Scientist: How does a small protein grip the edge of a strand, where backbone groups want hydrogen bonds and the neighbouring loops mix greasy and polar side chains? That is the problem at this site on a bacterial acyltransferase.

The target sequence is: MVLGDNFAVHTSIKIICFNNIIFGKNVLIGWEVFIMDTAFHSIVDKKTGEDVGEVSAPIIIGDNCWIGSKVDILKGARLPNNCIVGFGSLLTKDYGFPEYCVVAGNPPKVIKMGVYRDPER

The starting design, a 67-residue minibinder, is: QNKSSIEKVKRILEKMGVKVTLEGIKKKGKKLIILEIEKTSKDPEKSNKVVNKYLKKAIKNFEKLLD

Colleague: All structures and binding effects here are model predictions, not experimental findings. The binder's second strand pairs with target T11, I13, I15 and C17, while its second helix lies along the target's loop from M1 to H10.

Scientist: In that helix, binder N52 rests against target N6. Were the binder to carry N52Y, how would it fare against the starting design?

Colleague: It is predicted to bind better, and becomes the baseline. The tyrosine lies against target G4, D5 and F7 and hydrogen-bonds to D5, probably covering the loop better than asparagine does. Binder K39 also gains contact with target H10, while binder N48 loses its hydrogen bond to target V9.

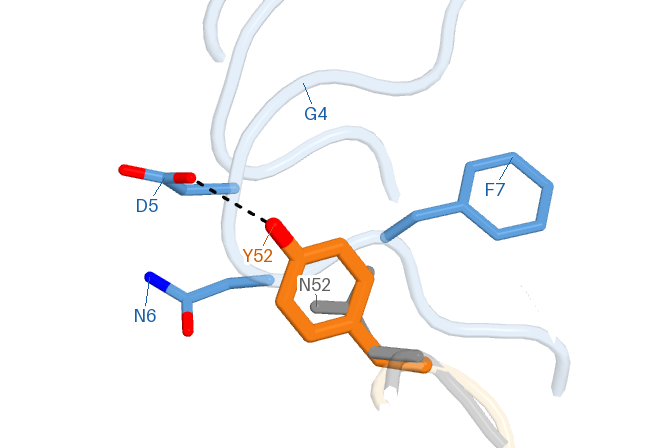
N52Y beside target G4, D5, N6 and F7, with the old side chain gray, the new one orange and target residues blue. Here and below, any dashes link polar atoms that lie close in one sampled model; a bond that most other predictions lack is treated as absent in the text.

Scientist: Next come L35V, E38Q and Y52A together. On the binder's strand, L35 contacts target M1 and I15, and E38 grazes T11 and S12; Y52 has the contacts just described. Is this variant a poorer binder?

Colleague: No, it is predicted to be better, and all three swaps enter the baseline. V35 keeps M1 and the backbone bond to I15, though it no longer packs against I15. Q38 stays peripheral, and A52 nestles against target N6 and F7. A compact nonpolar group may suffice at 52, but no swap can be credited alone.

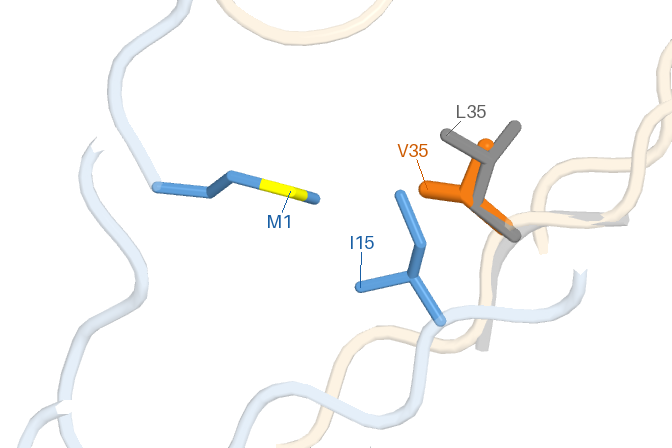
L35V with target M1 and I15.

Scientist: Binder E45, in the helix, only brushes target H10. Can you tell me whether E45T improves or worsens binding?

Colleague: Neither; it looks neutral in the prediction, so the baseline stays. T45 has no lasting target contact, suggesting the glutamate contributes little. Binder K39's bond to target V9 and binder L55's packing also disappear without evident cost.

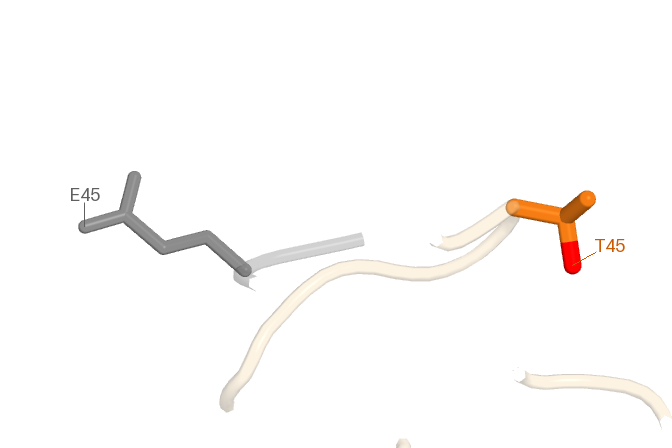
E45T, with the old binder laid onto the new pose and no target residue close enough to draw.

Scientist: On the strand, binder K39 hydrogen-bonds to the backbone of target V9 and T11, and lies against H10 and T11. How would K39M fare?

Colleague: Likely worse than the baseline. Methionine keeps the T11 contacts but loses V9 and H10, and binder P44 also leaves H10. Lysine's polar tip may help organize this corner, although the V9 bond also vanishes with E45T, so that bond alone is an incomplete explanation.

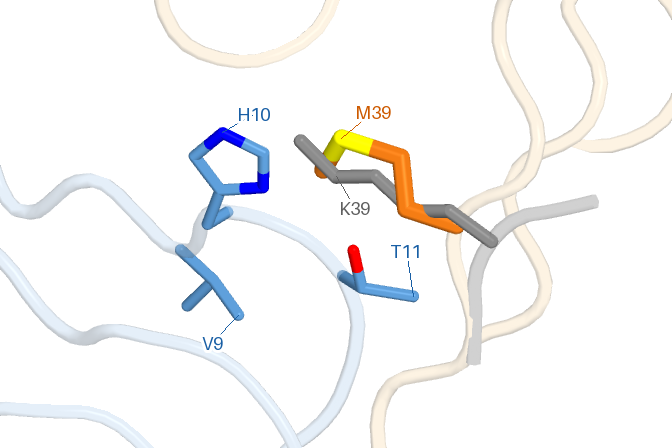
K39M with target V9, H10 and T11.

Scientist: Back to binder E45, at the fringe of target H10. Is the E45Q variant a poorer binder?

Colleague: No, it is predicted to be equivalent, and the baseline stands. Glutamine skims H10 just as glutamate does, so the negative charge seems dispensable.

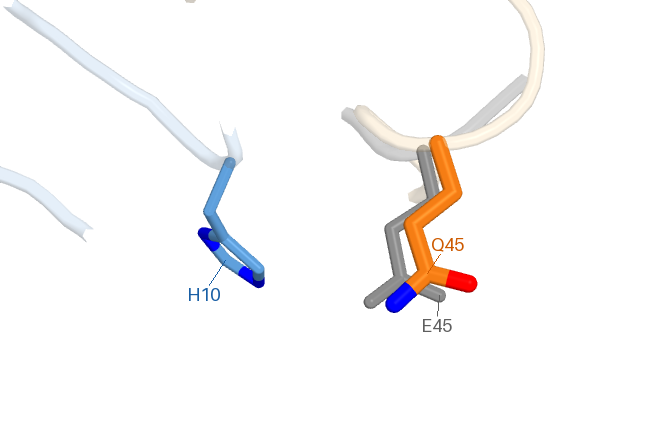
E45Q with target H10.

Scientist: Now Q38L, K39M and A52N. Binder Q38 grazes target T11 and S12, K39 engages V9 through T11, and A52 meets N6 and F7. Does the combination improve or worsen binding?

Colleague: It is predicted to worsen it greatly. L38 remains peripheral, and M39 again loses V9 and H10. N52 trades the alanine's packing for a hydrogen bond to the target's G4 backbone, and binder L55 leaves F7. The drop exceeds that of K39M alone, so the other swaps probably add to it.

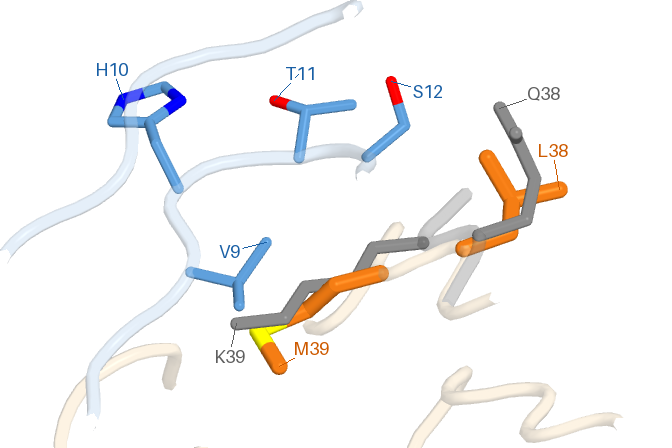
K39M and Q38L with target V9, H10, T11 and S12.

Scientist: Binder I34, on the strand, sits against target I16. How would the binder fare with I34D?

Colleague: Likely worse than the baseline. Aspartate forms a salt bridge with target K14 but abandons I16, and binder P44 and L55 lose their packing. An exposed charge pair probably cannot repay the lost hydrophobic contact, and aspartate also suits strands poorly.

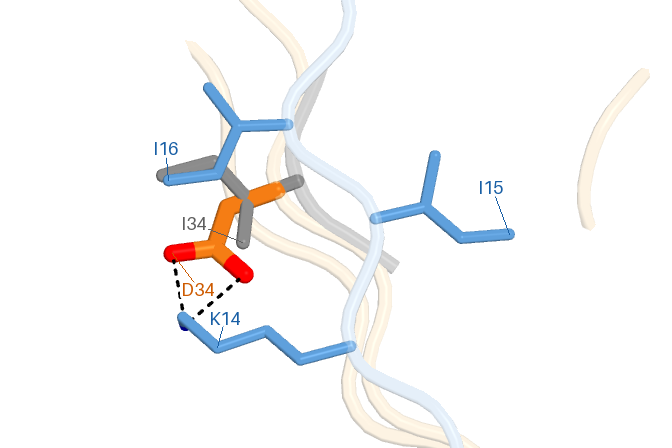
I34D with target K14, I15 and I16.

Scientist: Take V35L, K39M and A52N. Binder V35 touches target M1 and pairs with I15, K39 holds V9 through T11, and A52 meets N6 and F7. Is this a poorer binder?

Colleague: Yes, far poorer by prediction. L35 regains packing on I15, and N52 touches N6 and F7 and bonds to their backbone. Yet M39 loses V9 and H10, and binder L55 again leaves F7. Both variants pairing K39M with A52N fall steeply, which casts suspicion on asparagine without isolating it.

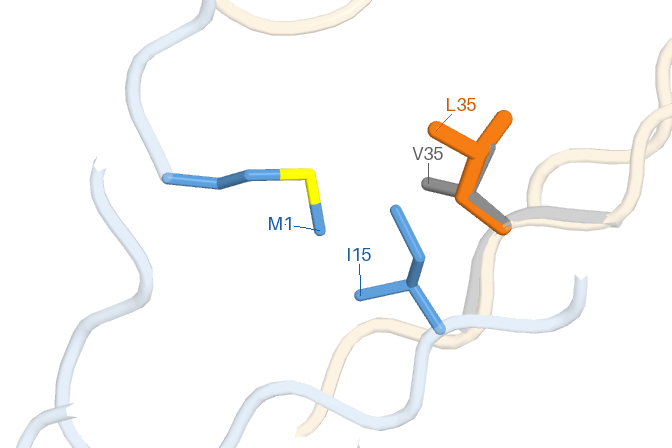
V35L with target M1 and I15.

Scientist: What about K31F, N48F and E63V? Binder K31, on the strand, skims target C17 and F18. In the helix, N48 contacts A8 and E63 bonds to M1's backbone. Do these improve or worsen binding?

Colleague: They worsen predicted binding sharply. F31 remains marginal, F48 leaves A8 and merely brushes V9, and V63 has no stable contact. The added hydrophobic groups apparently find little to cover, while existing contacts are sacrificed.

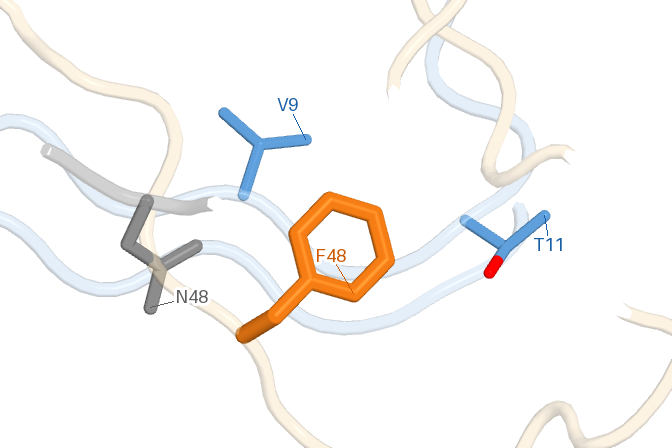
N48F with target V9 and T11, the old binder laid onto the new pose.

Scientist: Consider L32Y, E45Y and N48R. Binder L32, on the strand, lies against target F18 and F40, E45 brushes H10, and N48 contacts A8. How would that variant fare?

Colleague: Likely far worse than the baseline. Y32 keeps both phenylalanines, but Y45 finds no steady partner and R48 only grazes target A8 and L28. Binder P44 loses H10 too. Bulkier side chains may seat the helix poorly, though the blame cannot be divided.

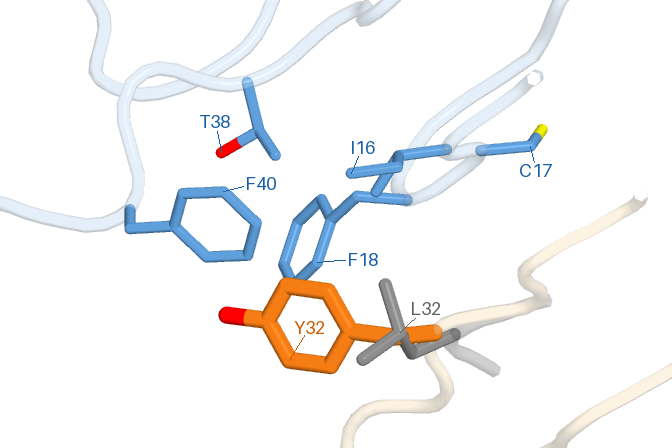
L32Y with target I16, C17, F18, T38 and F40.

Scientist: Then V35P, E45K and N48R, where binder V35 touches target M1 and pairs with I15, E45 skims H10, and N48 meets A8. Is this variant poorer?

Colleague: Yes, it is predicted to be far poorer, and no reliable bound arrangement emerges. Proline lacks the backbone NH used in strand pairing, making it a plausible cause, but the other swaps could contribute.

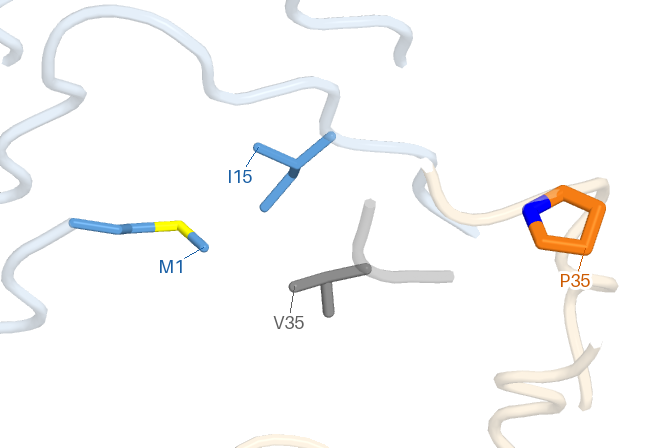
V35P with target M1 and I15, the variant laid onto the earlier design's pose.

Scientist: Here are V35I, Q38E and I59F. Binder V35 contacts target M1 and I15's backbone, Q38 grazes T11 and S12, and I59, in the helix, lies against M1 and L3. Is binding improved or worsened?

Colleague: Greatly worsened, in the model. I35 keeps its backbone bond but loses M1, while E38 stays peripheral. F59 touches M1 and C17 instead of M1 and L3, and binder A52 loses N6 and F7. Extra bulk around M1 may push the helix off the loop.

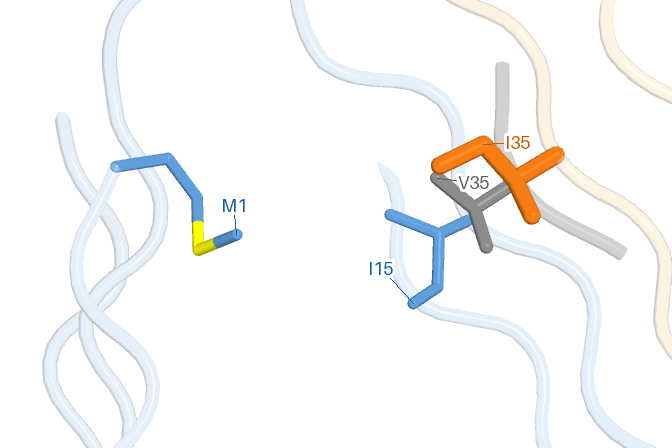
V35I with target M1 and I15.

Scientist: Suppose the binder carries K39Y, E45M and A52G. Its K39 engages target V9 through T11, E45 brushes H10, and A52 meets N6 and F7. How would it fare?

Colleague: Likely far worse than the baseline. Y39 preserves the lysine's contacts, and M45's backbone bonds to H10. However, G52 scarcely reaches F7, and binder V35, P44 and N48 lose their packing. Glycine removes a contacting methyl group and tends to destabilize helices, which may matter, though it is not tested alone.

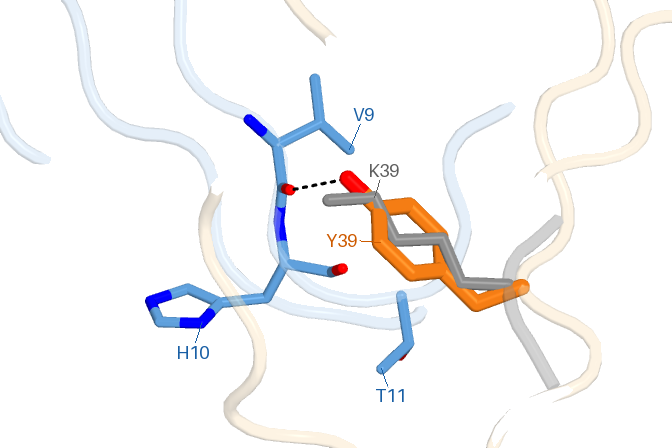
K39Y with target V9, H10 and T11.

Scientist: Now V35E by itself, replacing the binder valine that touches target M1 and pairs with I15. Is that a poorer binder?

Colleague: Yes, far poorer in the prediction. The binder shifts, leaving E35 loosely near target T11, S12 and I13. The I15 pairing is gone, as is binder I34's contact with I16. A charge is probably too costly to bury in this greasy spot.

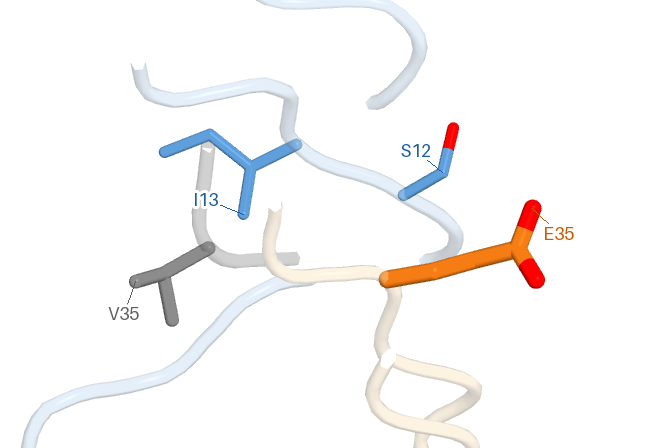
V35E with target S12 and I13, the old binder laid onto the new pose.

Scientist: Binder P44, early in the helix, rests on target H10. Does P44H improve or worsen binding?

Colleague: It is predicted to worsen it. Histidine touches both H10 and T11, and binder I37 and K39 gain contacts with the loop, so the contacts don't explain the decline. Proline's rigidity may help shape the start of the helix.

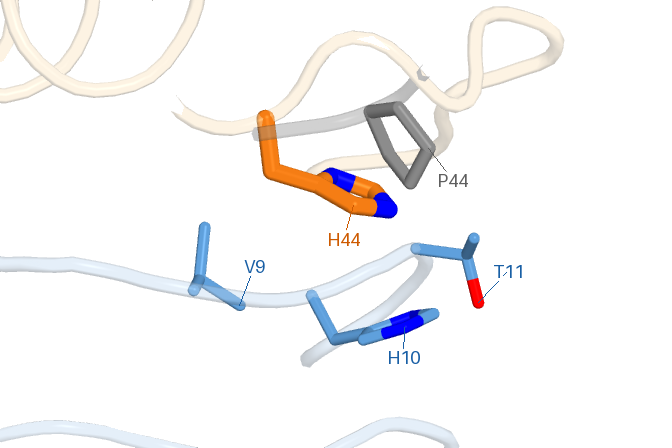
P44H with target V9, H10 and T11.

Scientist: And L32I, P44L and L55I? Binder L32 contacts target F18 and F40, P44 rests on H10, and L55, in the helix, covers L3 and F7. How would this variant fare?

Colleague: Likely far worse than the baseline. I32 keeps only F18, L44 hardly reaches H10, and I55 loses F7 and just skims L3. All the replacements are nonpolar, so shape probably matters as well as greasiness, though their effects cannot be separated.

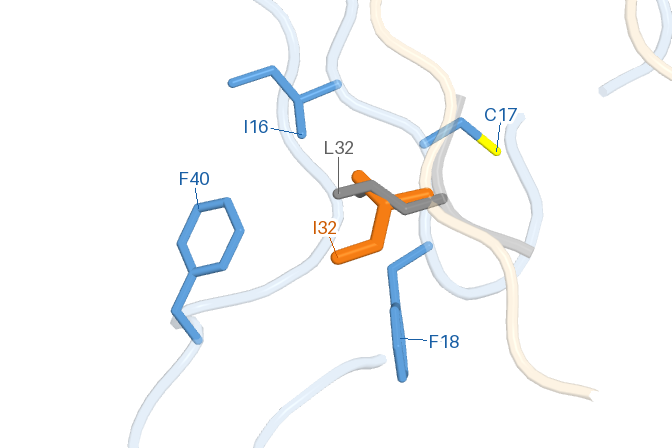
L32I with target I16, C17, F18 and F40.

Scientist: Which design comes out best overall?

Colleague: The one carrying L35V, E38Q and N52A relative to the start. It is predicted to bind far better than the starting design, with a confidently modelled interface.

Its sequence is: QNKSSIEKVKRILEKMGVKVTLEGIKKKGKKLIIVEIQKTSKDPEKSNKVVAKYLKKAIKNFEKLLD

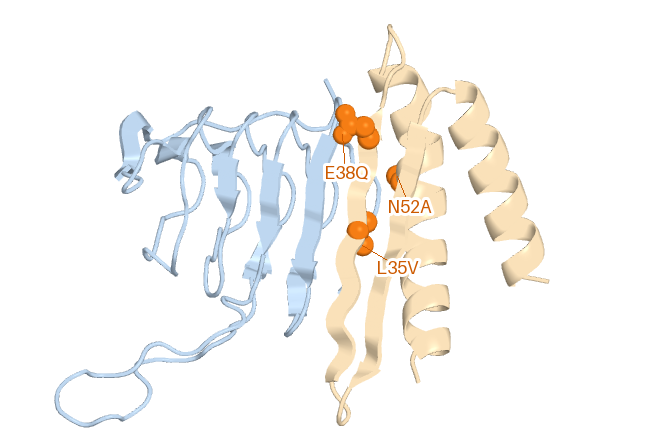
The whole final complex, with the target pale blue, the binder pale orange and side chains that differ from the start as orange spheres.

Scientist: So what does this target want from a binder?

Colleague: The predictions favor an unbroken strand whose positions 33, 35, 37 and 39 pair with target C17, I15, I13 and T11. Along it, they favor binder L32 against target F18 and F40, hydrophobic I34 against I16, compact V35 beside M1, and K39 reaching toward V9 and H10.

In the binder's helix, they favor P44 on target H10, N48 on A8, alanine at 52 against N6 and F7, L55 and I59 over the patch formed by M1, L3 and F7, and K56 and E63 as polar partners for D5 and M1's backbone. Several of these preferences rest only on combined swaps or modelled contacts. Position 45 tolerates threonine or glutamine.

The predictions argue against acidic residues at 34 or 35, methionine at 39 and histidine at 44. More tentatively, they disfavor proline in the pairing strand, glycine or asparagine at 52, and extra bulk at 48 or 59.